User: The target is a bacterial four helix bundle protein: MKELRAKSKGLRAKSQGQLIIHHKLADELDQRRLYRYAEQLRAAGLSLTNNIAEGSGSTHPQEFKQFLNIARRSLFEDASMLMVFETLGLFRSADIDGLLTDCDLLSRKITNFSKTL

The starting design is a 94-residue minibinder: DDEDDEDDEDDEDEEDRRIIKRFKEKIRKILRDLRDGDAEEIDFDSLFDELDKIEDEIDESGGGGDSREFLFAFIRNVREVLREPREEVRRRRR

Predicted structure:
């Protein structure tokens, strides 16, 4: 129980870090008047964070797993948008590659945590 | 129980990453063609057909669920990026 709460807290902290970075990048997109892309990036980051938080509030392991699966899918959407923006040259590879690595690591942590439930 | 480090590198994970890398580069090529190409010369319908073909190839590869979900999300976002310039070209040709 204590171990599961610690891992859940770690997942929420990492997802919140991703959300902060996504908001910063979205602000840069807004400055370039790419408003639709900025909105999509913010929405994907919020979906990741909200689903981890909602799952951690669940009293049933199967509900938690469902929210974790939604969060994992949102993370894949986040990573894919970052890759699109990098490839189109909207952001430098140096600014994106670390974030993509963090997305891969977080997705694997979510999968492994879900297996323990 | 506290082994929440990177014990994700088994044989299936390594194969999954190879599948991701292979198809990721195919999808990125479509984006580079959009980035580098003259919008009036780009055949957007052919790019959408290429994305459909890549989806079929991903399904045939037998990759794990994670690689499939990521690659399909990537293709979906590429289709979204292609939508507006495709409609712009269609508007100009009317």
């Amino acid at each position: 129980m204590k171990e599961l709460r610690a891992k859940s807290k770690g997942l929420r902290a990492k997802s919140q870090g991703q959300l902060i970075i996504h908001h910063k990048l979205a602000d840069e997109l807004d400055q370039r008047r790419l408003y639709r892309y900025a909105e999509q990036l913010r929405a994907a980051g919020l979906s990741l964070t909200n689903n981890i938080a909602e799952g951690s509030g669940s009293t049933h392991p199967q509900e938690f797993k469902q929210f974790l699966n939604i969060a994992r899918r949102s993370l894949f959407e986040d990573a894919s948008m970052l890759m699109v923006f990098e490839t189109l040259g909207l952001f430098r590879s140096a600014d994106i590659d670390g974030l993509l690595t963090d997305c891969d690591l977080l997705s694997r942590k979510i999968t492994n945590f879900s297996k323990t439930l | 129980d506290d082994e929440d480090d990177e014990d994700d590198e088994d044989d299936e994970d390594e194969e999954d990453r190879r599948i991701i890398k292979r198809f990721k580069e195919k999808i990125r090529k479509i984006l580079r063609d959009l980035r580098d190409g003259d919008a009036e010369e780009i055949d957007f319908d052919s790019l959408f057909d290429e994305l459909d073909k890549i989806e079929d190839e991903i399904d045939e590869s037998g990759g794990g669920g994670d690689s499939r979900e990521f690659l399909f999300a990537f293709i979906r976002n590429v289709r979204e990026v292609l939508r507006e310039p495709r409609e712009e070209v269609r508007r100009r040709r009317r």

Where do they meet?

Reply: Binder helices 2 and 4 lie against a helical face of the target. Target F76, A79, S80, M83, V84, T87 and L88 form a largely nonpolar strip, flanked by charged residues including R36, R72, R73, D104 and R108. All structures and binding effects here are computed, and none has been checked by experiment.

User: Binder L31 rests against target V84, T87 and L88, and binder F74 against target S80, M83 and V84, while binder D4 in helix 1 has no steady partner. Which way, if any, would D4N, L31E and F74L together move binding?

Reply: Steeply downward, in the prediction, with no reliable bound arrangement. Putting a glutamate against nonpolar side chains is plausibly costly, but this step cannot separate the mutations. The starting sequence remains the working design.

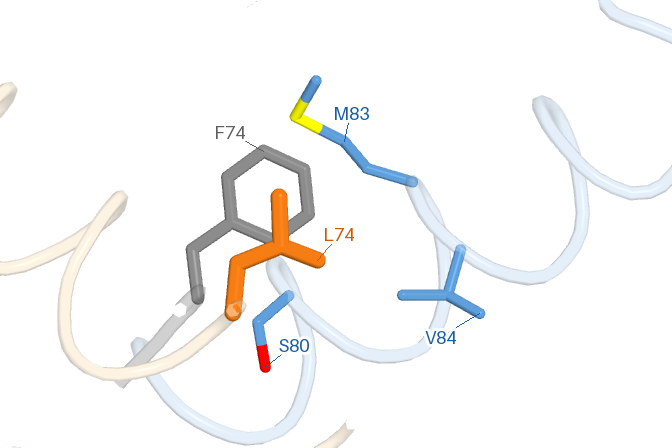
F74L is shown with target S80, M83 and V84, with the old side chain gray, the new one orange and target residues blue. These views use one predicted model apiece and draw its polar contacts as dashes; some don't hold up in repeat predictions, and the text doesn't count them.

User: On binder helix 4, D66 pairs with target R72, and E69 with target R72 and R73. Both touch target F76, while binder V81 touches target L88. Does binding survive D66S, E69D and V81S intact?

Reply: No, it is predicted to weaken greatly, and the binder finds no dependable placement. Shorter side chains may sacrifice both charge pairing and packing.

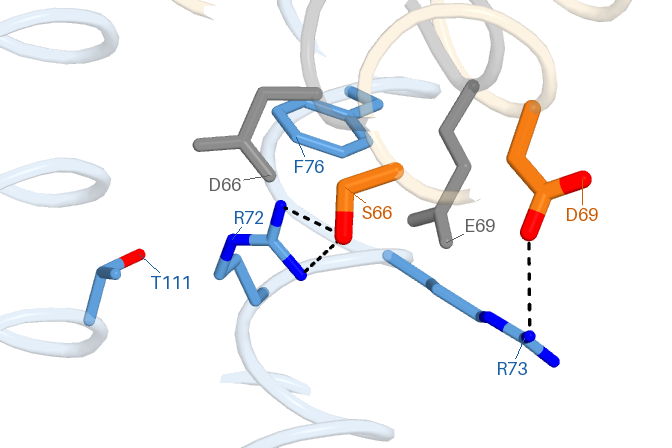
E69D and D66S appear beside target R72, R73, F76 and T111.

User: How does L31I alone, at the helix 2 position facing target V84, T87 and L88, alter recognition?

Reply: Predicted recognition worsens. I31 touches the same residues, so the contacts do not explain the loss. Isoleucine branches closer to the backbone and may fit this patch, or the helix, less comfortably.

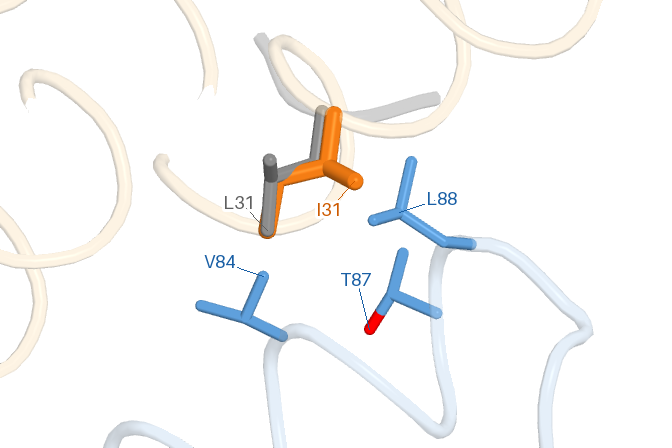
L31I is drawn with target V84, T87 and L88.

User: Could F74L by itself, on helix 4 where the ring meets target S80, M83 and V84, cost the binder some grip?

Reply: Yes, the modelled grip loosens sharply. L74 keeps target S80 and M83 but loses V84, while binder R28 adds packing against target T87. The smaller side chain probably leaves target V84 poorly covered, with nothing filling the gap.

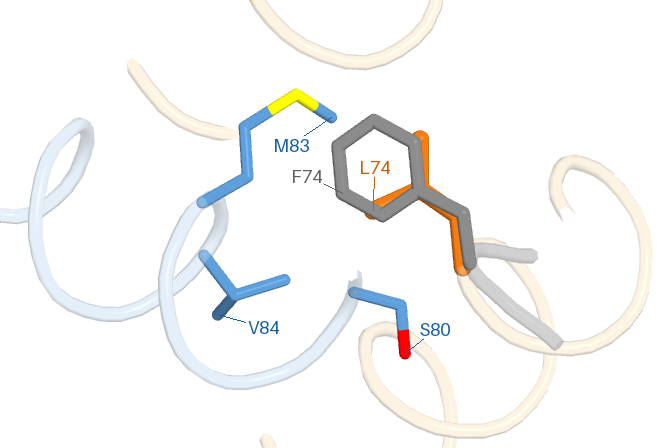
F74L is seen next to target S80, M83 and V84.

User: In binder helix 2, D13 pairs with target R108. Binder R28 touches target M83, pairs with E86 and hydrogen bonds to T87. Does combining D13T and R28Y with L31I retain, exceed or fall short of the working design's binding?

Reply: It is predicted to fall far short. T13 has no stable contact, Y28 keeps only target M83, and I31 keeps the leucine's partners. The lost polar links may add to the cost of L31I, but their shares are unresolved.

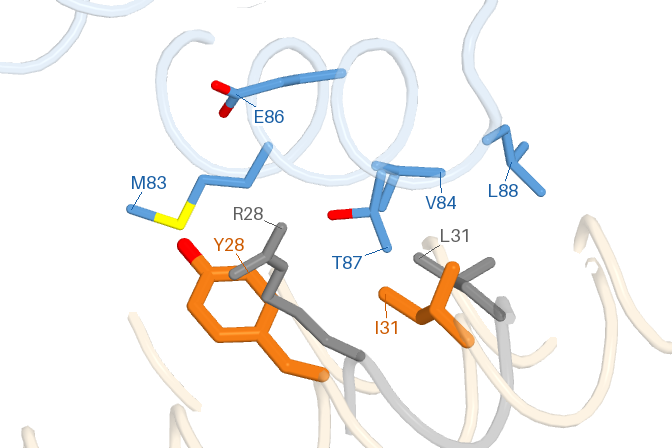
L31I and R28Y are shown with target M83, V84, E86, T87 and L88.

User: Binder G37 sits in a loop with no lasting target contact. What consequence does G37M have?

Reply: Computed binding becomes weaker. M37 finds no lasting partner either, so contacts offer no explanation. The loop may need the backbone freedom of glycine.

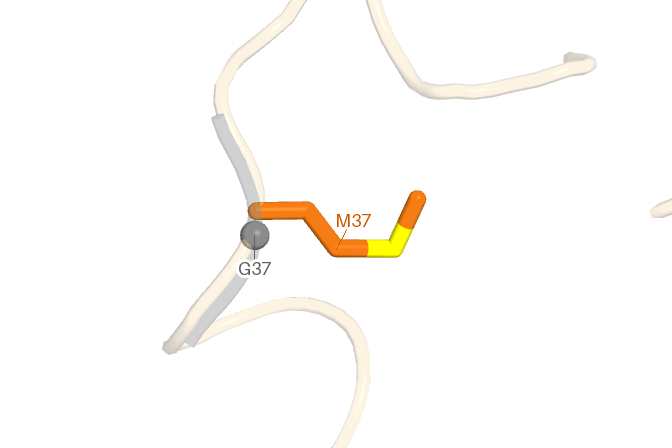
G37M appears with no target residue near enough to draw.

User: Binder R35, on helix 2, hydrogen bonds to the backbone of target T87 and leans on L88. In what direction, if any, would R35M move binding?

Reply: Far downward, by prediction, and no convincing complex emerges. Methionine offers a long nonpolar chain but cannot donate that hydrogen bond, which suggests that arginine's tip anchors this end of the interface.

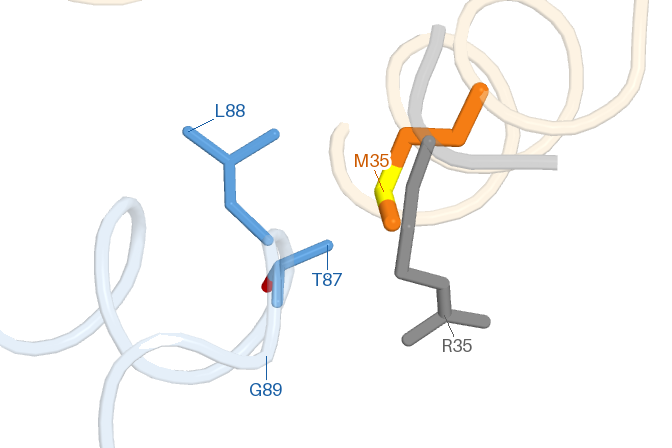
R35M is pictured near target T87, L88 and G89.

User: On binder helix 4, N77 hydrogen bonds to target S80, and E80 pairs with target R36. Does binding survive N77S and E80Y, together with R35W beside target T87 and L88?

Reply: No, predicted binding drops heavily. W35 keeps target L88 but loses the backbone bond, S77 touches target S80, and Y80 lies against target Y37 and Q40. Binder V81 gains a backbone hydrogen bond with target Y37 and contact with V84, and binder E84 pairs with target R36. Meanwhile, binder L31 loses target L88 and binder F70 loses target S80. The interface seems to shift, with the gains failing to repay the losses.

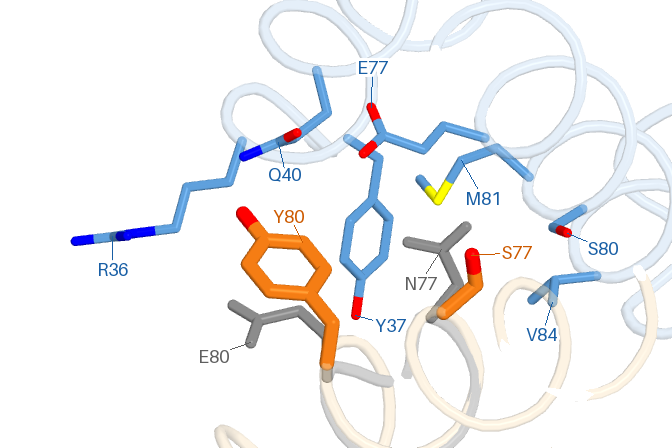
N77S and E80Y appear among target R36, Y37, Q40, E77, S80, M81 and V84.

User: Binder R17, in helix 2, forms a salt bridge with target D104 but sits near the positive target R108. How does R17Q alter recognition?

Reply: Modelled recognition is about the same, and R17 stays. Q17 only grazes target R108, and binder R28 gains packing with target T87. Removing an attraction and a repulsion together may roughly cancel out.

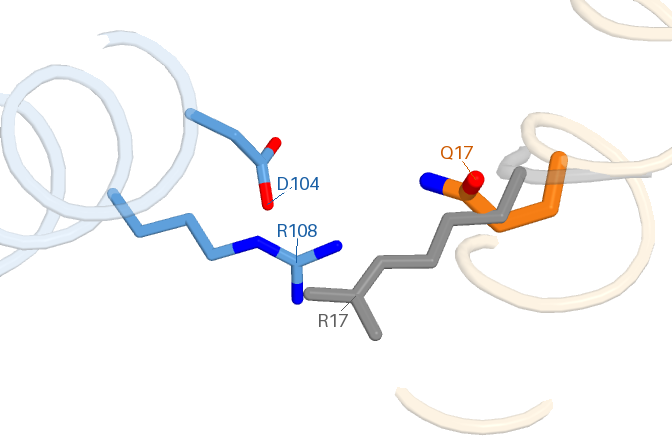
R17Q is drawn beside target D104 and R108.

User: Binder D1, at the chain's tip, has no steady partner, whereas R35 holds target T87 and L88, and F74 covers target S80, M83 and V84. Could D1L, R35Y and F74S cost some grip?

Reply: Yes, the predicted grip loosens drastically, leaving no trustworthy bound position. Binder positions 35 and 74 were each sensitive alone, so both probably contribute.

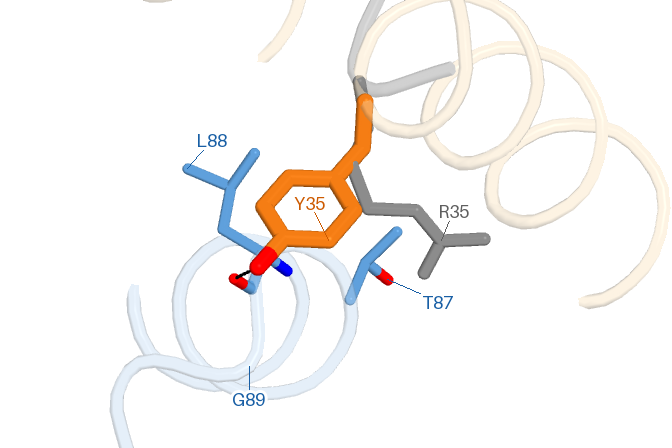
R35Y is shown with target T87, L88 and G89.

User: E69R reverses the binder charge that pairs with target R72 and R73 beside F76. Does it match, exceed or fall short of the working design?

Reply: It roughly matches it in predicted binding and is not adopted. R69 sits near the like charge of target R72, but hydrogen bonds to target N69 and lies along R73 and F76. Those contacts may offset the lost salt bridges.

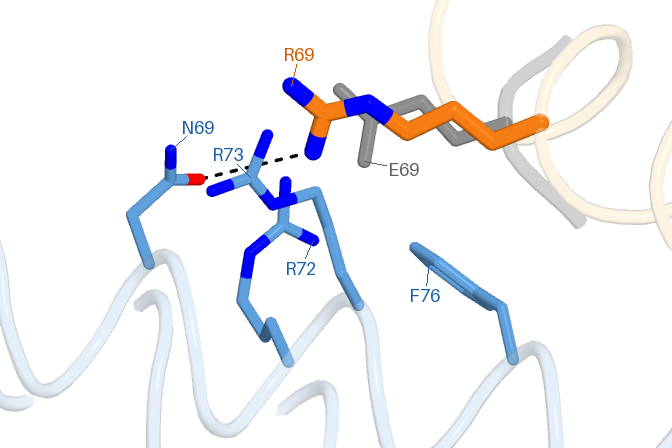
E69R is seen with target N69, R72, R73 and F76.

User: Binder R83, on helix 4, lies near the like-charged target R36. What follows from R83F, combined with R35L at the contact with target T87 and L88, and D66A at the contact with target R72 and F76?

Reply: Binding is expected to become much weaker, with no well-defined complex. Any relief from repulsion seems outweighed. Losing binder R35 is a plausible cause, though it is not isolated here.

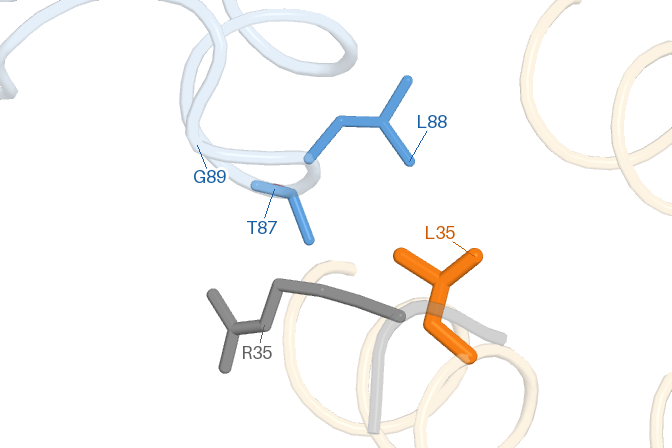
R35L appears next to target T87, L88 and G89.

User: Which way, if any, would R28K move binding, given that this binder arginine engages target M83, E86 and T87?

Reply: Upward, in the prediction, and R28K enters the working design. K28 lies against target M83 and T87, without the salt bridge to E86 or the hydrogen bond to T87. Lysine's slimmer chain may settle better here, although the contacts alone do not explain the gain.

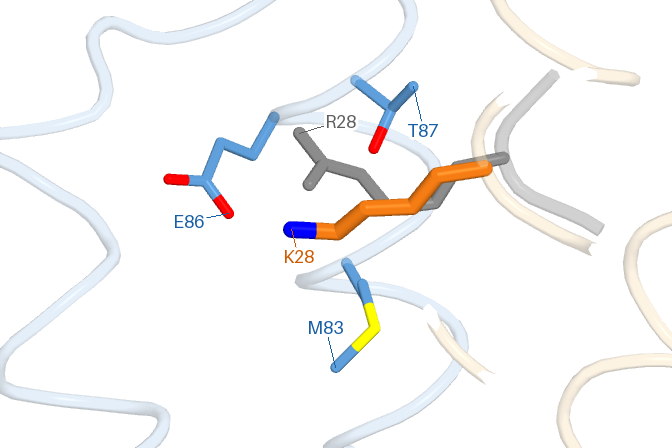
R28K is pictured with target M83, E86 and T87.

User: Does the binding of this new working design survive E69T intact?

Reply: Binder E69 here pairs with target R72 and touches F76, and predicted binding survives its replacement essentially intact. T69 keeps target F76, and binder V81 picks up target L88. As with E69R, the salt bridge looks dispensable. The mutation is not carried forward.

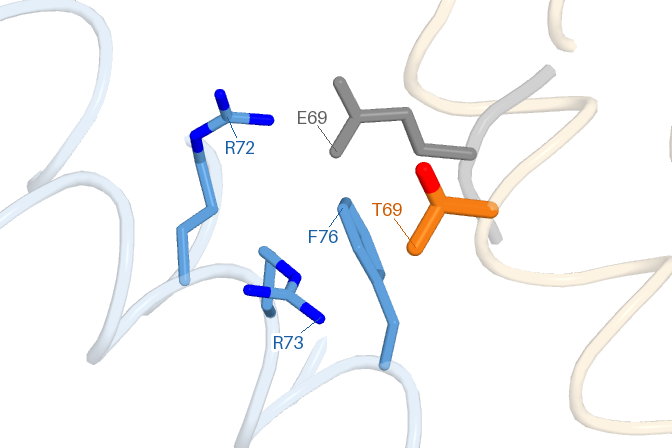
E69T is drawn near target R72, R73 and F76.

User: On binder helix 4, A73 skims target F76, E77 and S80, F74 still covers target S80, M83 and V84, and E80 now lacks a steady partner. How do A73G, F74L and E80Q alter recognition?

Reply: Computed recognition worsens greatly. G73 only brushes target S80, L74 again misses target V84, and Q80 hydrogen bonds to target Q40. The packing gap probably returns, and glycine may also destabilise the helix.

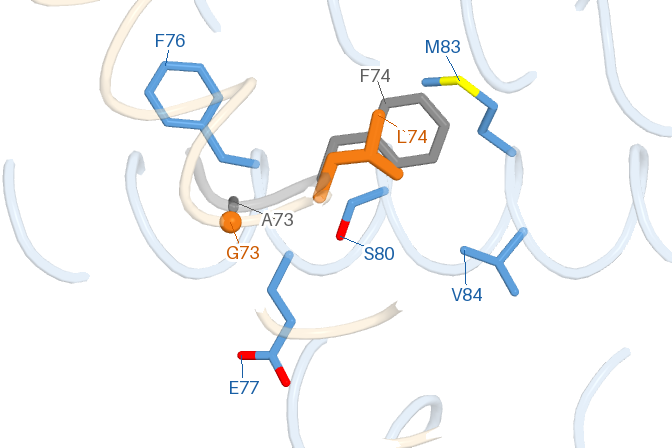
F74L and A73G are shown with target F76, E77, S80, M83 and V84.

User: Binder N77 currently hydrogen bonds to target E77 and S80, with binder F74 and E80 placed as before. Could F74L, N77L and E80Q cost some grip?

Reply: No, the predicted grip tightens, and all three join K28 in the working design. L77 nestles against target S80, M81 and V84. L74 touches target S80 and M83 and makes a backbone hydrogen bond with S80, while Q80 bonds to target Q40. Binder R17 gains packing against target R108, and binder R76 loses its salt bridge to target E77.

F74L and E80Q also appeared in the previous step, so L77 may be supplying the cover for target V84 that L74 lacks. That remains an inference, since binder A73 is also retained this time.

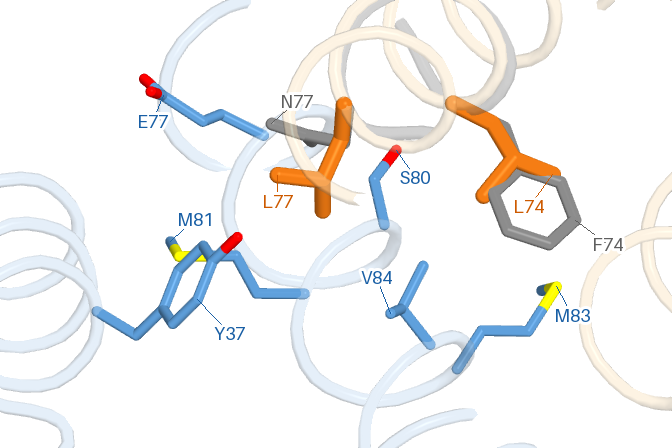
N77L and F74L appear with target Y37, E77, S80, M81, M83 and V84.

User: In binder helix 4, E69 meets target R72 and F76, F70 rests on target F76 and A79, and V78 just reaches target V84. Does a variant with E69L, F70G and V78L retain, exceed or fall short of the working design's binding?

Reply: It falls far short in the prediction, with no credible docked arrangement. Binder position 69 tolerated other mutations, so losing the F70 ring to a flexible glycine is the likeliest cause, though it is untested alone.

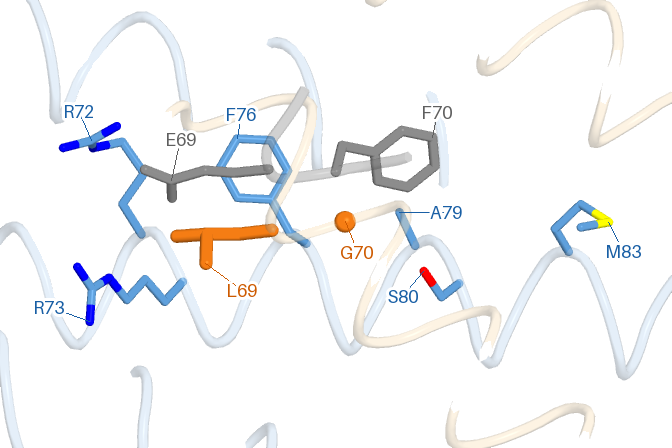
E69L and F70G are seen beside target R72, R73, F76, A79, S80 and M83.

User: Binder E9, in a loop, grazes target L105 and R108. Binder D13 touches and pairs with target R108, and binder Q80 bonds to target Q40. What consequence do E9T, D13E and Q80L have?

Reply: Modelled binding becomes far weaker. T9 has no steady contact, E13 scarcely reaches target R108, and L80 merely brushes target Q40. Binder D16 also loses its salt bridge to target R108, and binder R17 loses its pairing with target D104 and its packing against R108. Both this disrupted network and the missing hydrogen bond could matter.

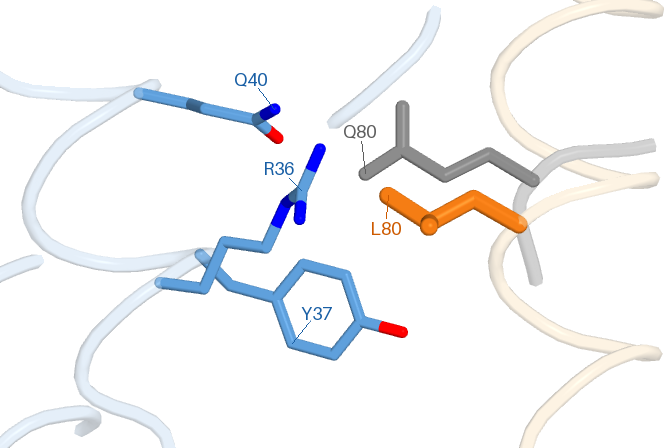
Q80L is drawn with target R36, Y37 and Q40.

User: Binder E84, on helix 4, makes only glancing contact with target R36. In what direction, if any, would E84D move binding?

Reply: Predicted binding stays about level, so E84 remains. D84 has no regular partner. Binder L77 and Q80 gain contact with target Y37, while binder D13 and D16 lose their salt bridges to target R108. These changes may balance, or those bridges may contribute little.

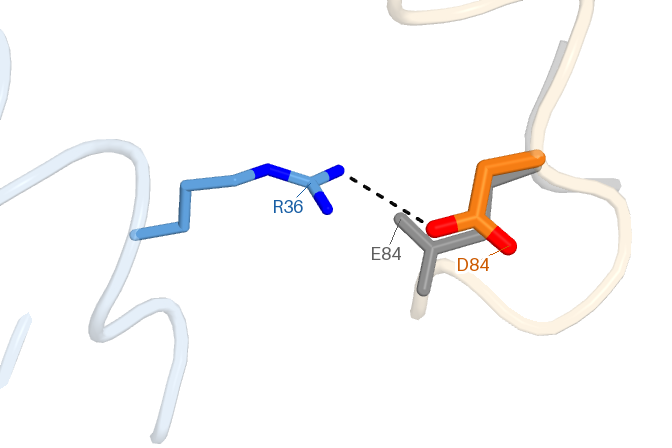
E84D is shown beside target R36.

User: Which design comes out best overall?

Reply: The one carrying R28K, F74L, N77L and E80Q, which is predicted to bind far better than the start and has a confidently modelled interface. Its sequence is: DDEDDEDDEDDEDEEDRRIIKRFKEKIKKILRDLRDGDAEEIDFDSLFDELDKIEDEIDESGGGGDSREFLFALIRLVRQVLREPREEVRRRRR

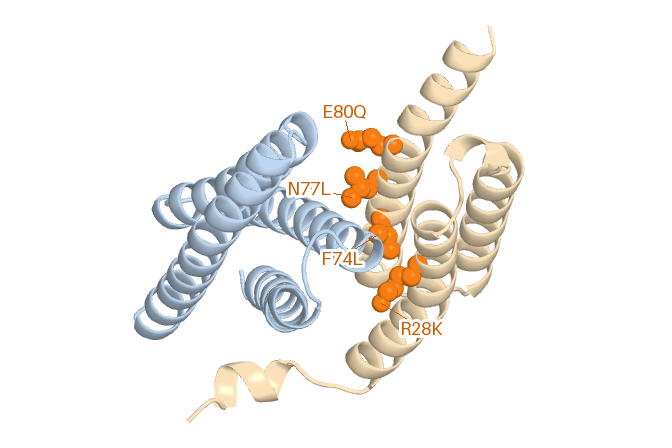
The whole final complex has the target in pale blue and the binder in pale orange, with side chains that differ from the start as orange spheres.

User: What does this target want from a binder?

Reply: The predictions favor close coverage of its nonpolar strip. On binder helix 2, that means leucine over isoleucine at 31, against target V84, T87 and L88, and lysine at 28, along target M83 and T87. Arginine at binder position 35 adds a hydrogen bond to the target backbone, and every variant replacing it fares much worse.

On binder helix 4, they favor keeping F70 against target F76 and A79, and having a hydrophobic side chain reach target V84, either F74 or, in the best combination, L77 alongside L74. That combination also has binder Q80 bonding to target Q40. The surrounding charges are more forgiving, as binder positions 17, 69 and 84 each tolerate the single mutations tried.

The predictions disfavor shrinking binder position 74 without compensating packing and replacing the binder's loop G37. Less certainly, because the mutations came in groups, they also argue against a charge at binder position 31, glycine in helix 4, and removing several polar contacts at once.